Designing a minibinder against a Campylobacter XRE family regulator

The target is an XRE family transcriptional regulator from Campylobacter, or possibly one domain of it. Its sequence is: MPGINYKDVLKEQLKDEEFKKEYDTLKDEFDLLNGLLKARNEANLTQASLAAKMGIKQSAVARIESGKLDIKYSTILSYLNACGKKIAII

The starting design is a helical minibinder of 89 residues: NYLRLKVFFLYEMANGNYDTIIMAILKAQPEDVPEEEKEKIKKEFQEIFAKIEPNADKEVLEELLKLLKKYSKELYEVYKEIYDKYVAN

This is the structural model for those sequences.
């Protein structure tokens, strides 16, 4: 059984206070990023075709999906609307 | 920032969100890399991530390590730490 269980590794790393603090800060951002990519994939859109629907450059979609930019709320809404999705507060 | 990248990598791997990892690797490529070459890189990572679920053997994990070394120094260093601690032993 030489494999690795990343869920177990994550649980172990969360015992470290510095890791846990960073995780708590970043988890929601990563969840949003995953939601955006999932929405595009489920809509069967490429970055290029999503960009066309949004009226922006393909490189702008790539930057949104890289997670490196502070994304405006209006941009997130435009992205999701183009994918046929909506934000829900739960 | 190494800690942010380690949190990112472990979170995404634990949840099977390999597309976010692939997108991060593609963004890290030099701007002059053609889209055709980026598509080849994407396919290489997609193929290896398909082998990691449900349980990757050590050979597959070593292949991932080599691929990260080639395309993303930062993710390679994160994964190398994890590999050495949890796989190599």
């Amino acid at each position: 059984m030489p494999g690795i269980n990343y869920k177990d590794v994550l649980k172990e790393q969360l015992k470290d206070e510095e890791f846990k603090k960073e995780y708590d800060t970043l988890k929601d951002e990563f969840d949003l990023l995953n939601g955006l990519l999932k929405a595009r994939n489920e809509a069967n859109l490429t970055q290029a075709s999503l960009a066309a629907k949004m009226g922006i450059k393909q490189s702008a979609v790539a930057r949104i999906e890289s997670g490196k930019l502070d994304i405006k709320y209006s941009t997130i809404l435009s992205y999701l609307n183009a994918c046929g999705k909506k934000i829900a507060i739960i | 920032n190494y800690l942010r990248l380690k949190v990112f990598f472990l979170y995404e791997m634990a949840n099977g969100n390999y597309d976010t990892i692939i997108m991060a690797i593609l963004k890290a490529q030099p701007e002059d890399v053609p889209e055709e070459e980026k598509e080849k890189i994407k396919k290489e990572f997609q193929e290896i991530f398909a082998k990691i679920e449900p349980n990757a053997d050590k050979e597959v994990l070593e292949e991932l390590l080599k691929l990260l070394k080639k395309y993303s120094k930062e993710l390679y260093e994160v994964y190398k730490e994890i590999y050495d601690k949890y796989v190599a032993n």

The site runs along the target's N-terminal loop and helices, where aromatic Y6, F19, Y23 and F30 lie among polar Q13, D31 and N34. All structures and outcomes here are computed rather than measured. Each variant edits the reference, meaning the best binder so far.

Q: Binder L61, in helix 4, rests against target I4. Relative to the reference, would L61M be expected to raise or lower binding?

A: Neither; it would likely leave binding unchanged. Methionine also meets target I4, apparently filling the same hydrophobic role. The start remains the reference.

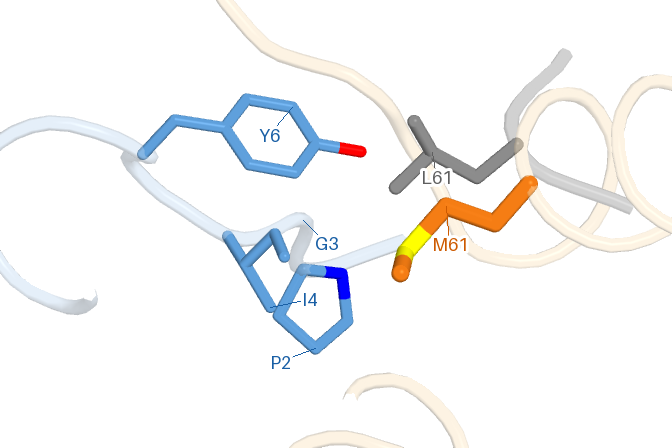
L61M is shown near target I4 and Y6, with the old side chain gray, the new one orange and target residues blue. These views use one predicted model apiece and draw its polar contacts as dashes; the text counts only contacts that most of the models share.

Q: In helix 1, binder K6 hydrogen-bonds to target Q13 and touches F19, while binder F8 and M13 meet target F30 and Y6, respectively. Does K6N/F8V/M13V weaken predicted binding?

A: Yes, greatly. The modelled complex is too uncertain to show new contacts. Shortening three interface side chains probably removes too much packing, though no single edit can be blamed.

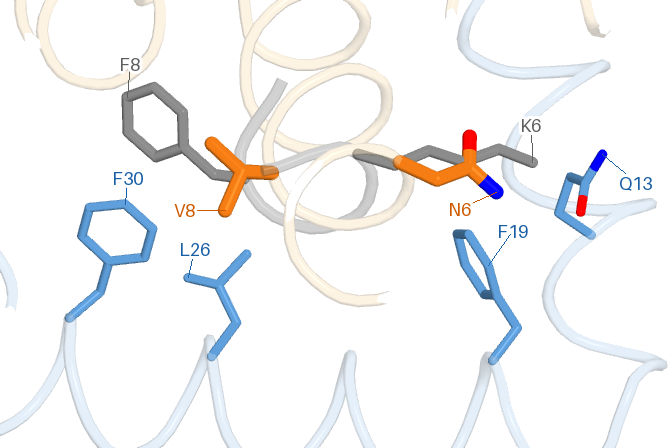
K6N and F8V are shown with target Q13, F19, L26 and F30.

Q: K6Y replaces the lysine that reaches target Q13 and F19. Is this variant predicted to bind worse than the reference?

A: No, they are comparable. Tyrosine preserves both contacts and also leans against target Q13, suggesting that a positive charge is dispensable here. Lysine stays.

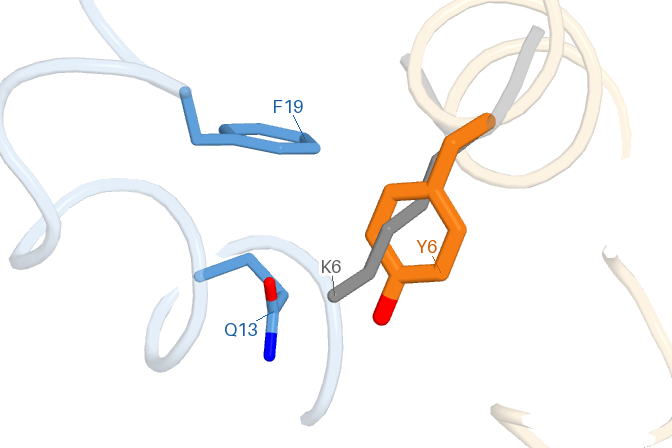
K6Y is shown with target Q13 and F19.

Q: Binder M13 lies against the ring of target Y6. Is binding gained or reduced with M13L?

A: Neither; predicted binding is about the same. Leucine touches the same ring and seems an adequate nonpolar substitute, but is not carried forward.

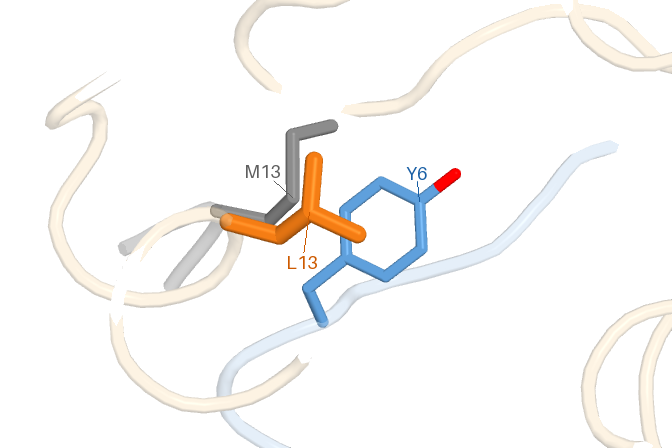
M13L is shown beside target Y6.

Q: Binder L10, in helix 1, contacts target V9, Q13 and F19. How does L10V compare with the reference?

A: It probably matches the reference, which stands. Valine keeps target V9 and F19 and trades Q13 for target L10, so the shifts in packing may balance out.

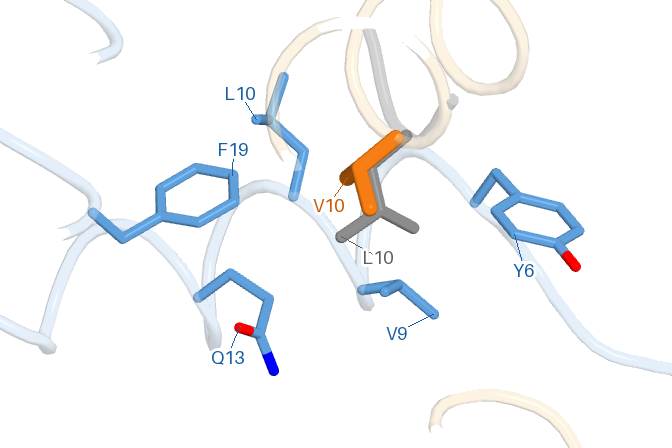
L10V is shown among target V9, L10, Q13 and F19.

Q: Binder N1, at the chain's tip, has no lasting target contact. Binder E12 in helix 1 hydrogen-bonds to target N34, and binder Y79 in helix 5 both rests against and hydrogen-bonds to target Y6. Does N1S/E12N/Y79E give the target a stronger partner?

A: Yes, a stronger partner is predicted, and it becomes the reference. Serine stays free and both hydrogen bonds persist, although glutamate loses the ring packing. Elsewhere, binder I52 meets target Y6, and binder T20 and P54 gain hydrogen bonds to target N34 and N5. These adjustments may help, but the edits' contributions cannot be separated.

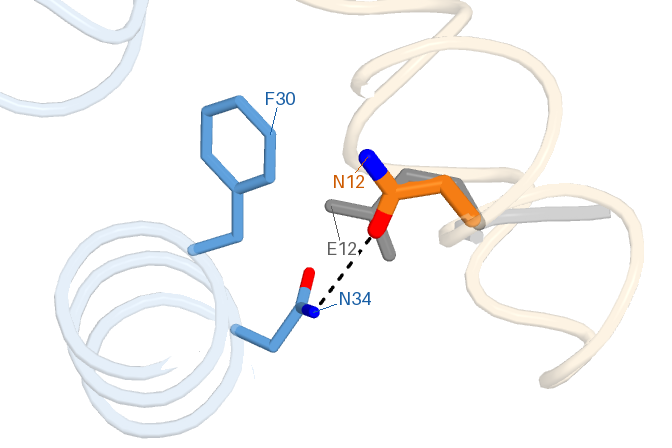
E12N is shown with target F30 and N34.

Q: Binder K6 contacts target Q13 and F19. In a loop, binder N55 grazes target I4 and N5, and binder A56 shares a backbone hydrogen bond with target I4. Would K6Y/N55M/A56M be expected to raise or lower binding?

A: Most likely neither, so the reference holds. Tyrosine touches lysine's partners without its hydrogen bond. The methionines add packing against target G3, I4 and Y6, but other contacts with target N5 and Y6 disappear, perhaps cancelling the benefit.

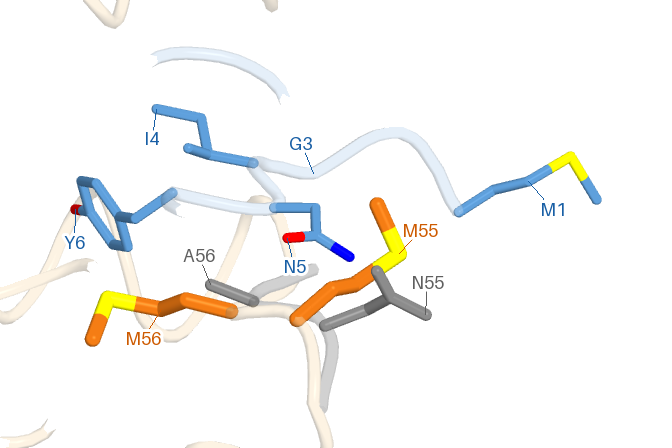
N55M and A56M are shown with target G3, I4, N5 and Y6.

Q: Binder D57, in the same loop, only brushes target P2 and G3. Does D57S make this a weaker binder?

A: No, modelled binding is essentially unchanged, and aspartate stays. Serine scarcely reaches target G3, so neither side chain seems to contribute much.

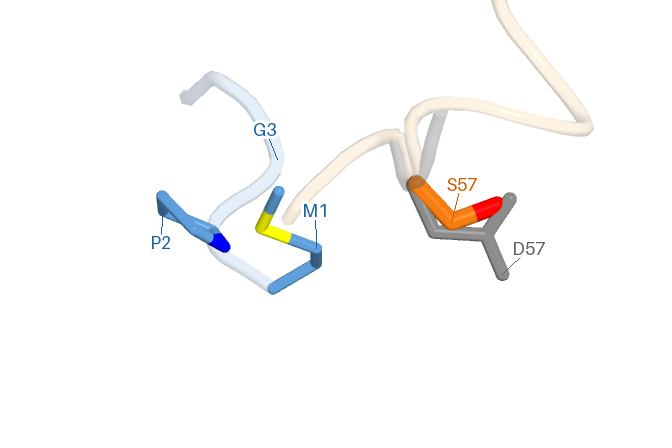
D57S is shown near target M1, P2 and G3.

Q: Binder V7, in helix 1, nestles among target F19, E22, Y23 and L26. Is the V7I variant worse at binding than the reference?

A: No, it is predicted to be better and becomes the reference. Isoleucine keeps those neighbors and also reaches target F30. Its extra carbon plausibly fills spare room in this largely hydrophobic patch.

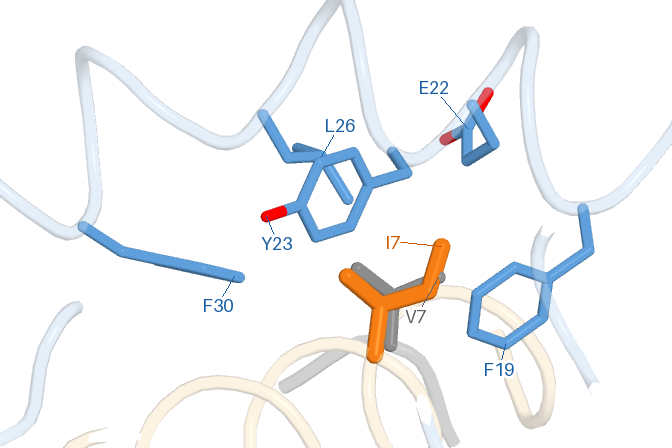
V7I is shown among target F19, E22, Y23, L26 and F30.

Q: Binder L3 in helix 1 meets target E18, F19 and E22. Binder I52 in helix 3 touches target Y6, and binder V87 in helix 5 skims target G3 and I4. Is binding gained or reduced with L3Y/I52F/V87A?

A: Reduced, by prediction. The aromatics keep the same partners and alanine meets target I4, but binder A14 loses its backbone hydrogen bond to target K7. The larger rings may shift the fit, though no edit is tested alone.

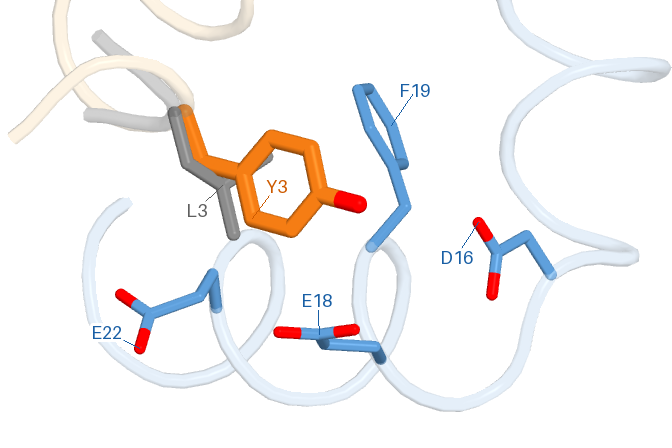
L3Y is shown with target E18, F19 and E22.

Q: Binder Y11, in helix 1, lies against target Y23, K27, F30 and D31, hydrogen-bonding to the last. Binder F9 grazes target Y6, and binder D57 brushes target P2 and G3. How does F9W/Y11Q/D57I compare with the reference?

A: It probably underperforms. Tryptophan hardly engages target Y6, and isoleucine meets target M1. Glutamine retains the hydrogen bond but loses packing against target K27 and D31. The missing tyrosine ring may matter, although the other edits could share responsibility.

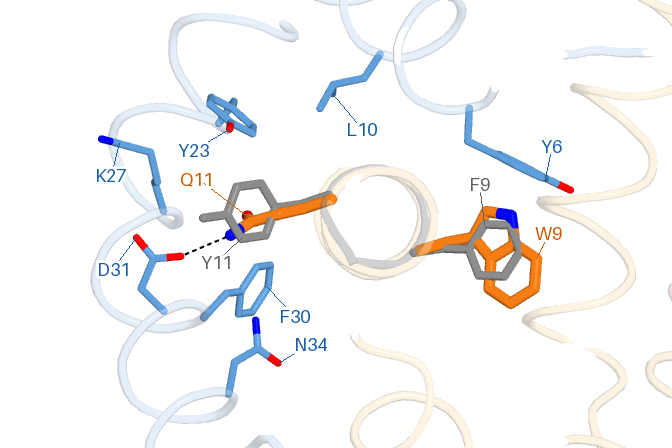
Y11Q and F9W are shown with target Y6, Y23, K27, F30 and D31.

Q: Binder K27, in helix 2, presses against target A62, R63 and S66. Does K27A give the target a stronger partner?

A: Yes, a far stronger one is predicted, and it becomes the reference. Alanine touches only target S66, so added contacts cannot explain the gain. Removing lysine may relieve crowding, or repulsion from the positively charged target R63.

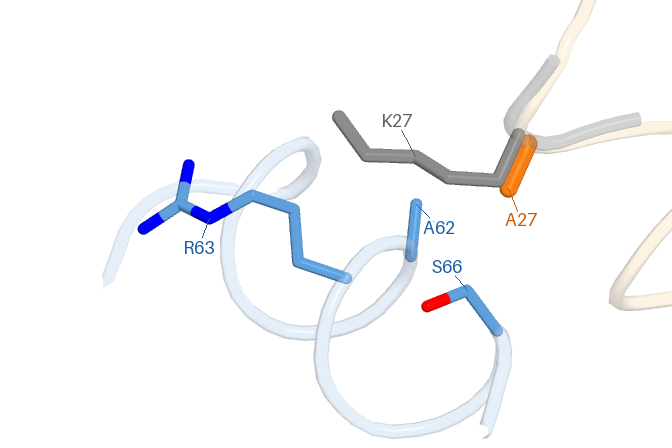
K27A is shown with target A62, R63 and S66.

Q: Binder M23, also in helix 2, spans target L37 and E65. Would M23P be expected to raise or lower binding?

A: Lower it, most likely. Proline keeps target L37 but loses E65. Lost reach is a plausible cause, and proline, lacking a backbone amide hydrogen, may also disturb the helix.

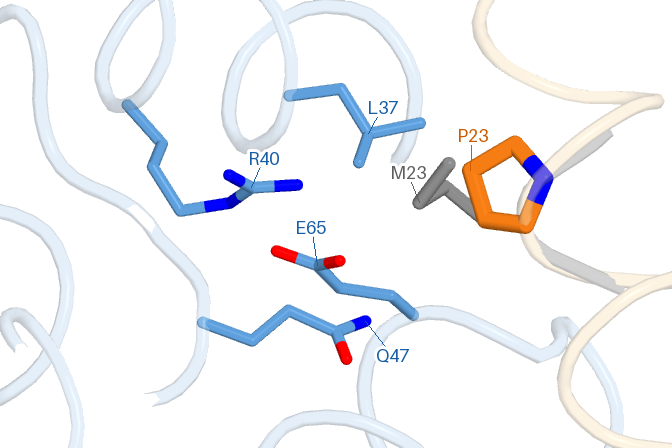
M23P is shown with target L37, R40, Q47 and E65.

Q: M23A replaces that same methionine between target L37 and E65. Does it make this a weaker binder?

A: Yes, weaker in the prediction. Alanine likewise retains only target L37. Because alanine suits helices, the loss points toward missing side-chain packing.

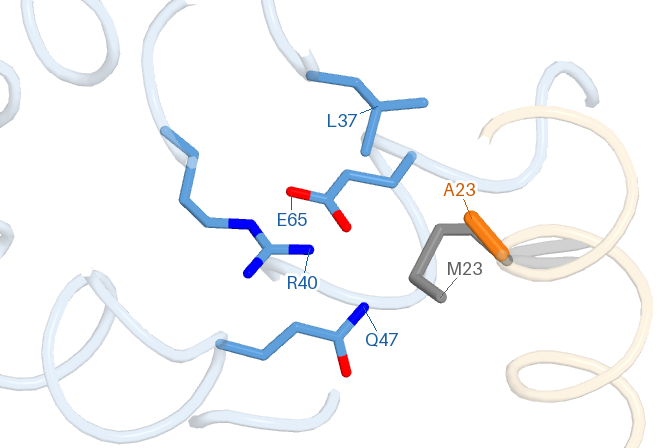
M23A is shown with target L37, R40, Q47 and E65.

Q: Binder D19, in helix 2, makes glancing contact with target L37 and N41. Is the D19H variant worse at binding than the reference?

A: Yes, it is expected to be worse. Histidine only skims target L37, and such faint contacts do not explain the result.

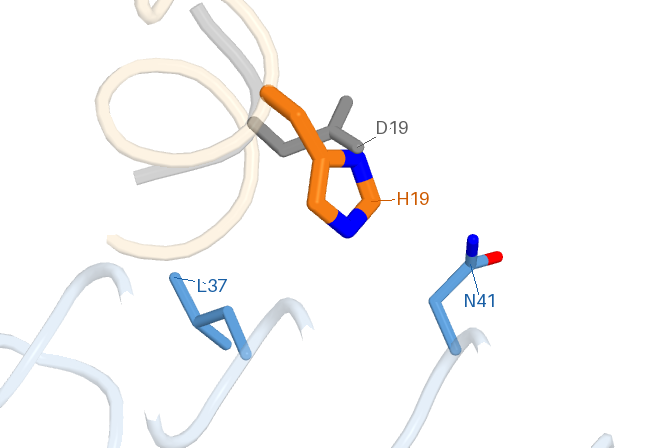
D19H is shown near target L37 and N41.

Q: Binder M23 still bridges target L37 and E65. Is binding gained or reduced with M23W?

A: Predicted binding is greatly reduced. Tryptophan touches target L37 but, despite its size, misses E65. Its rigid rings probably cannot follow the contour that flexible methionine fits.

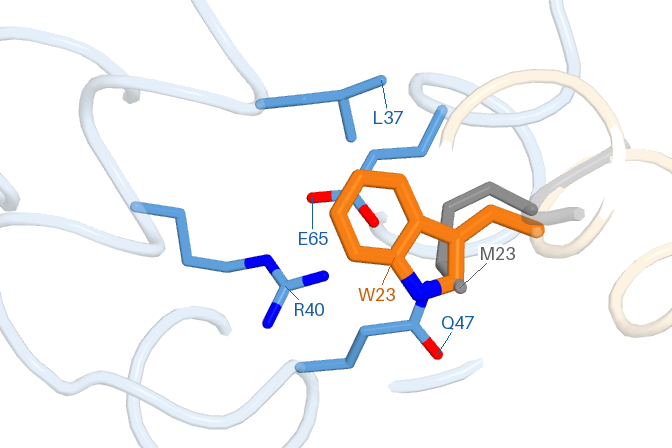
M23W is shown with target L37, R40, Q47 and E65.

The best design overall carries N1S/V7I/E12N/K27A/Y79E. It has a confidently modelled interface and is predicted to bind far better than the start: SYLRLKIFFLYNMANGNYDTIIMAILAAQPEDVPEEEKEKIKKEFQEIFAKIEPNADKEVLEELLKLLKKYSKELYEVEKEIYDKYVAN

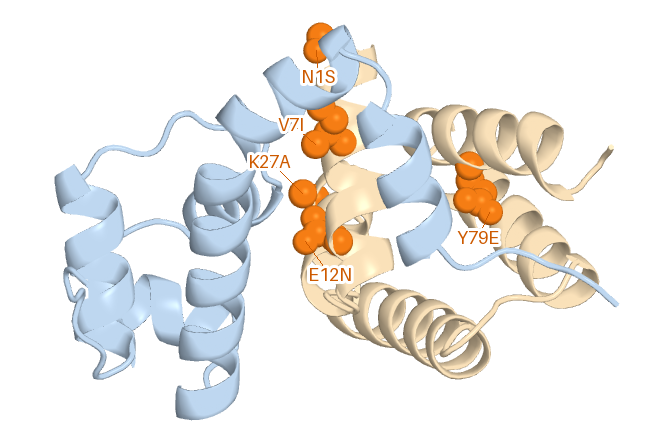
The final complex is shown with the target pale blue, the binder pale orange and side chains that differ from the start as orange spheres.

The predictions favor a largely hydrophobic face on binder helix 1, with isoleucine at position 7 reaching across target F19, Y23 and F30. Binder F8 and Y11 look worth keeping, although they are changed only alongside other edits. On helix 2, the preferences are flexible methionine at 23, small alanine at 27 and aspartate over histidine at 19. Hydrogen bonds from binder K6, Y11, T20 and E79 to target Q13, D31, N34 and Y6, respectively, complement this packing, and N1S/E12N/Y79E is favored as a set.

Binder positions 10, 13 and 61 tolerate similar nonpolar residues, while 6 accepts tyrosine and 57 serine. The predictions argue against shortening binder positions 6, 8 and 13 together, placing lysine at 27 near target R63, or giving position 23 a short side chain or a bulky, rigid one.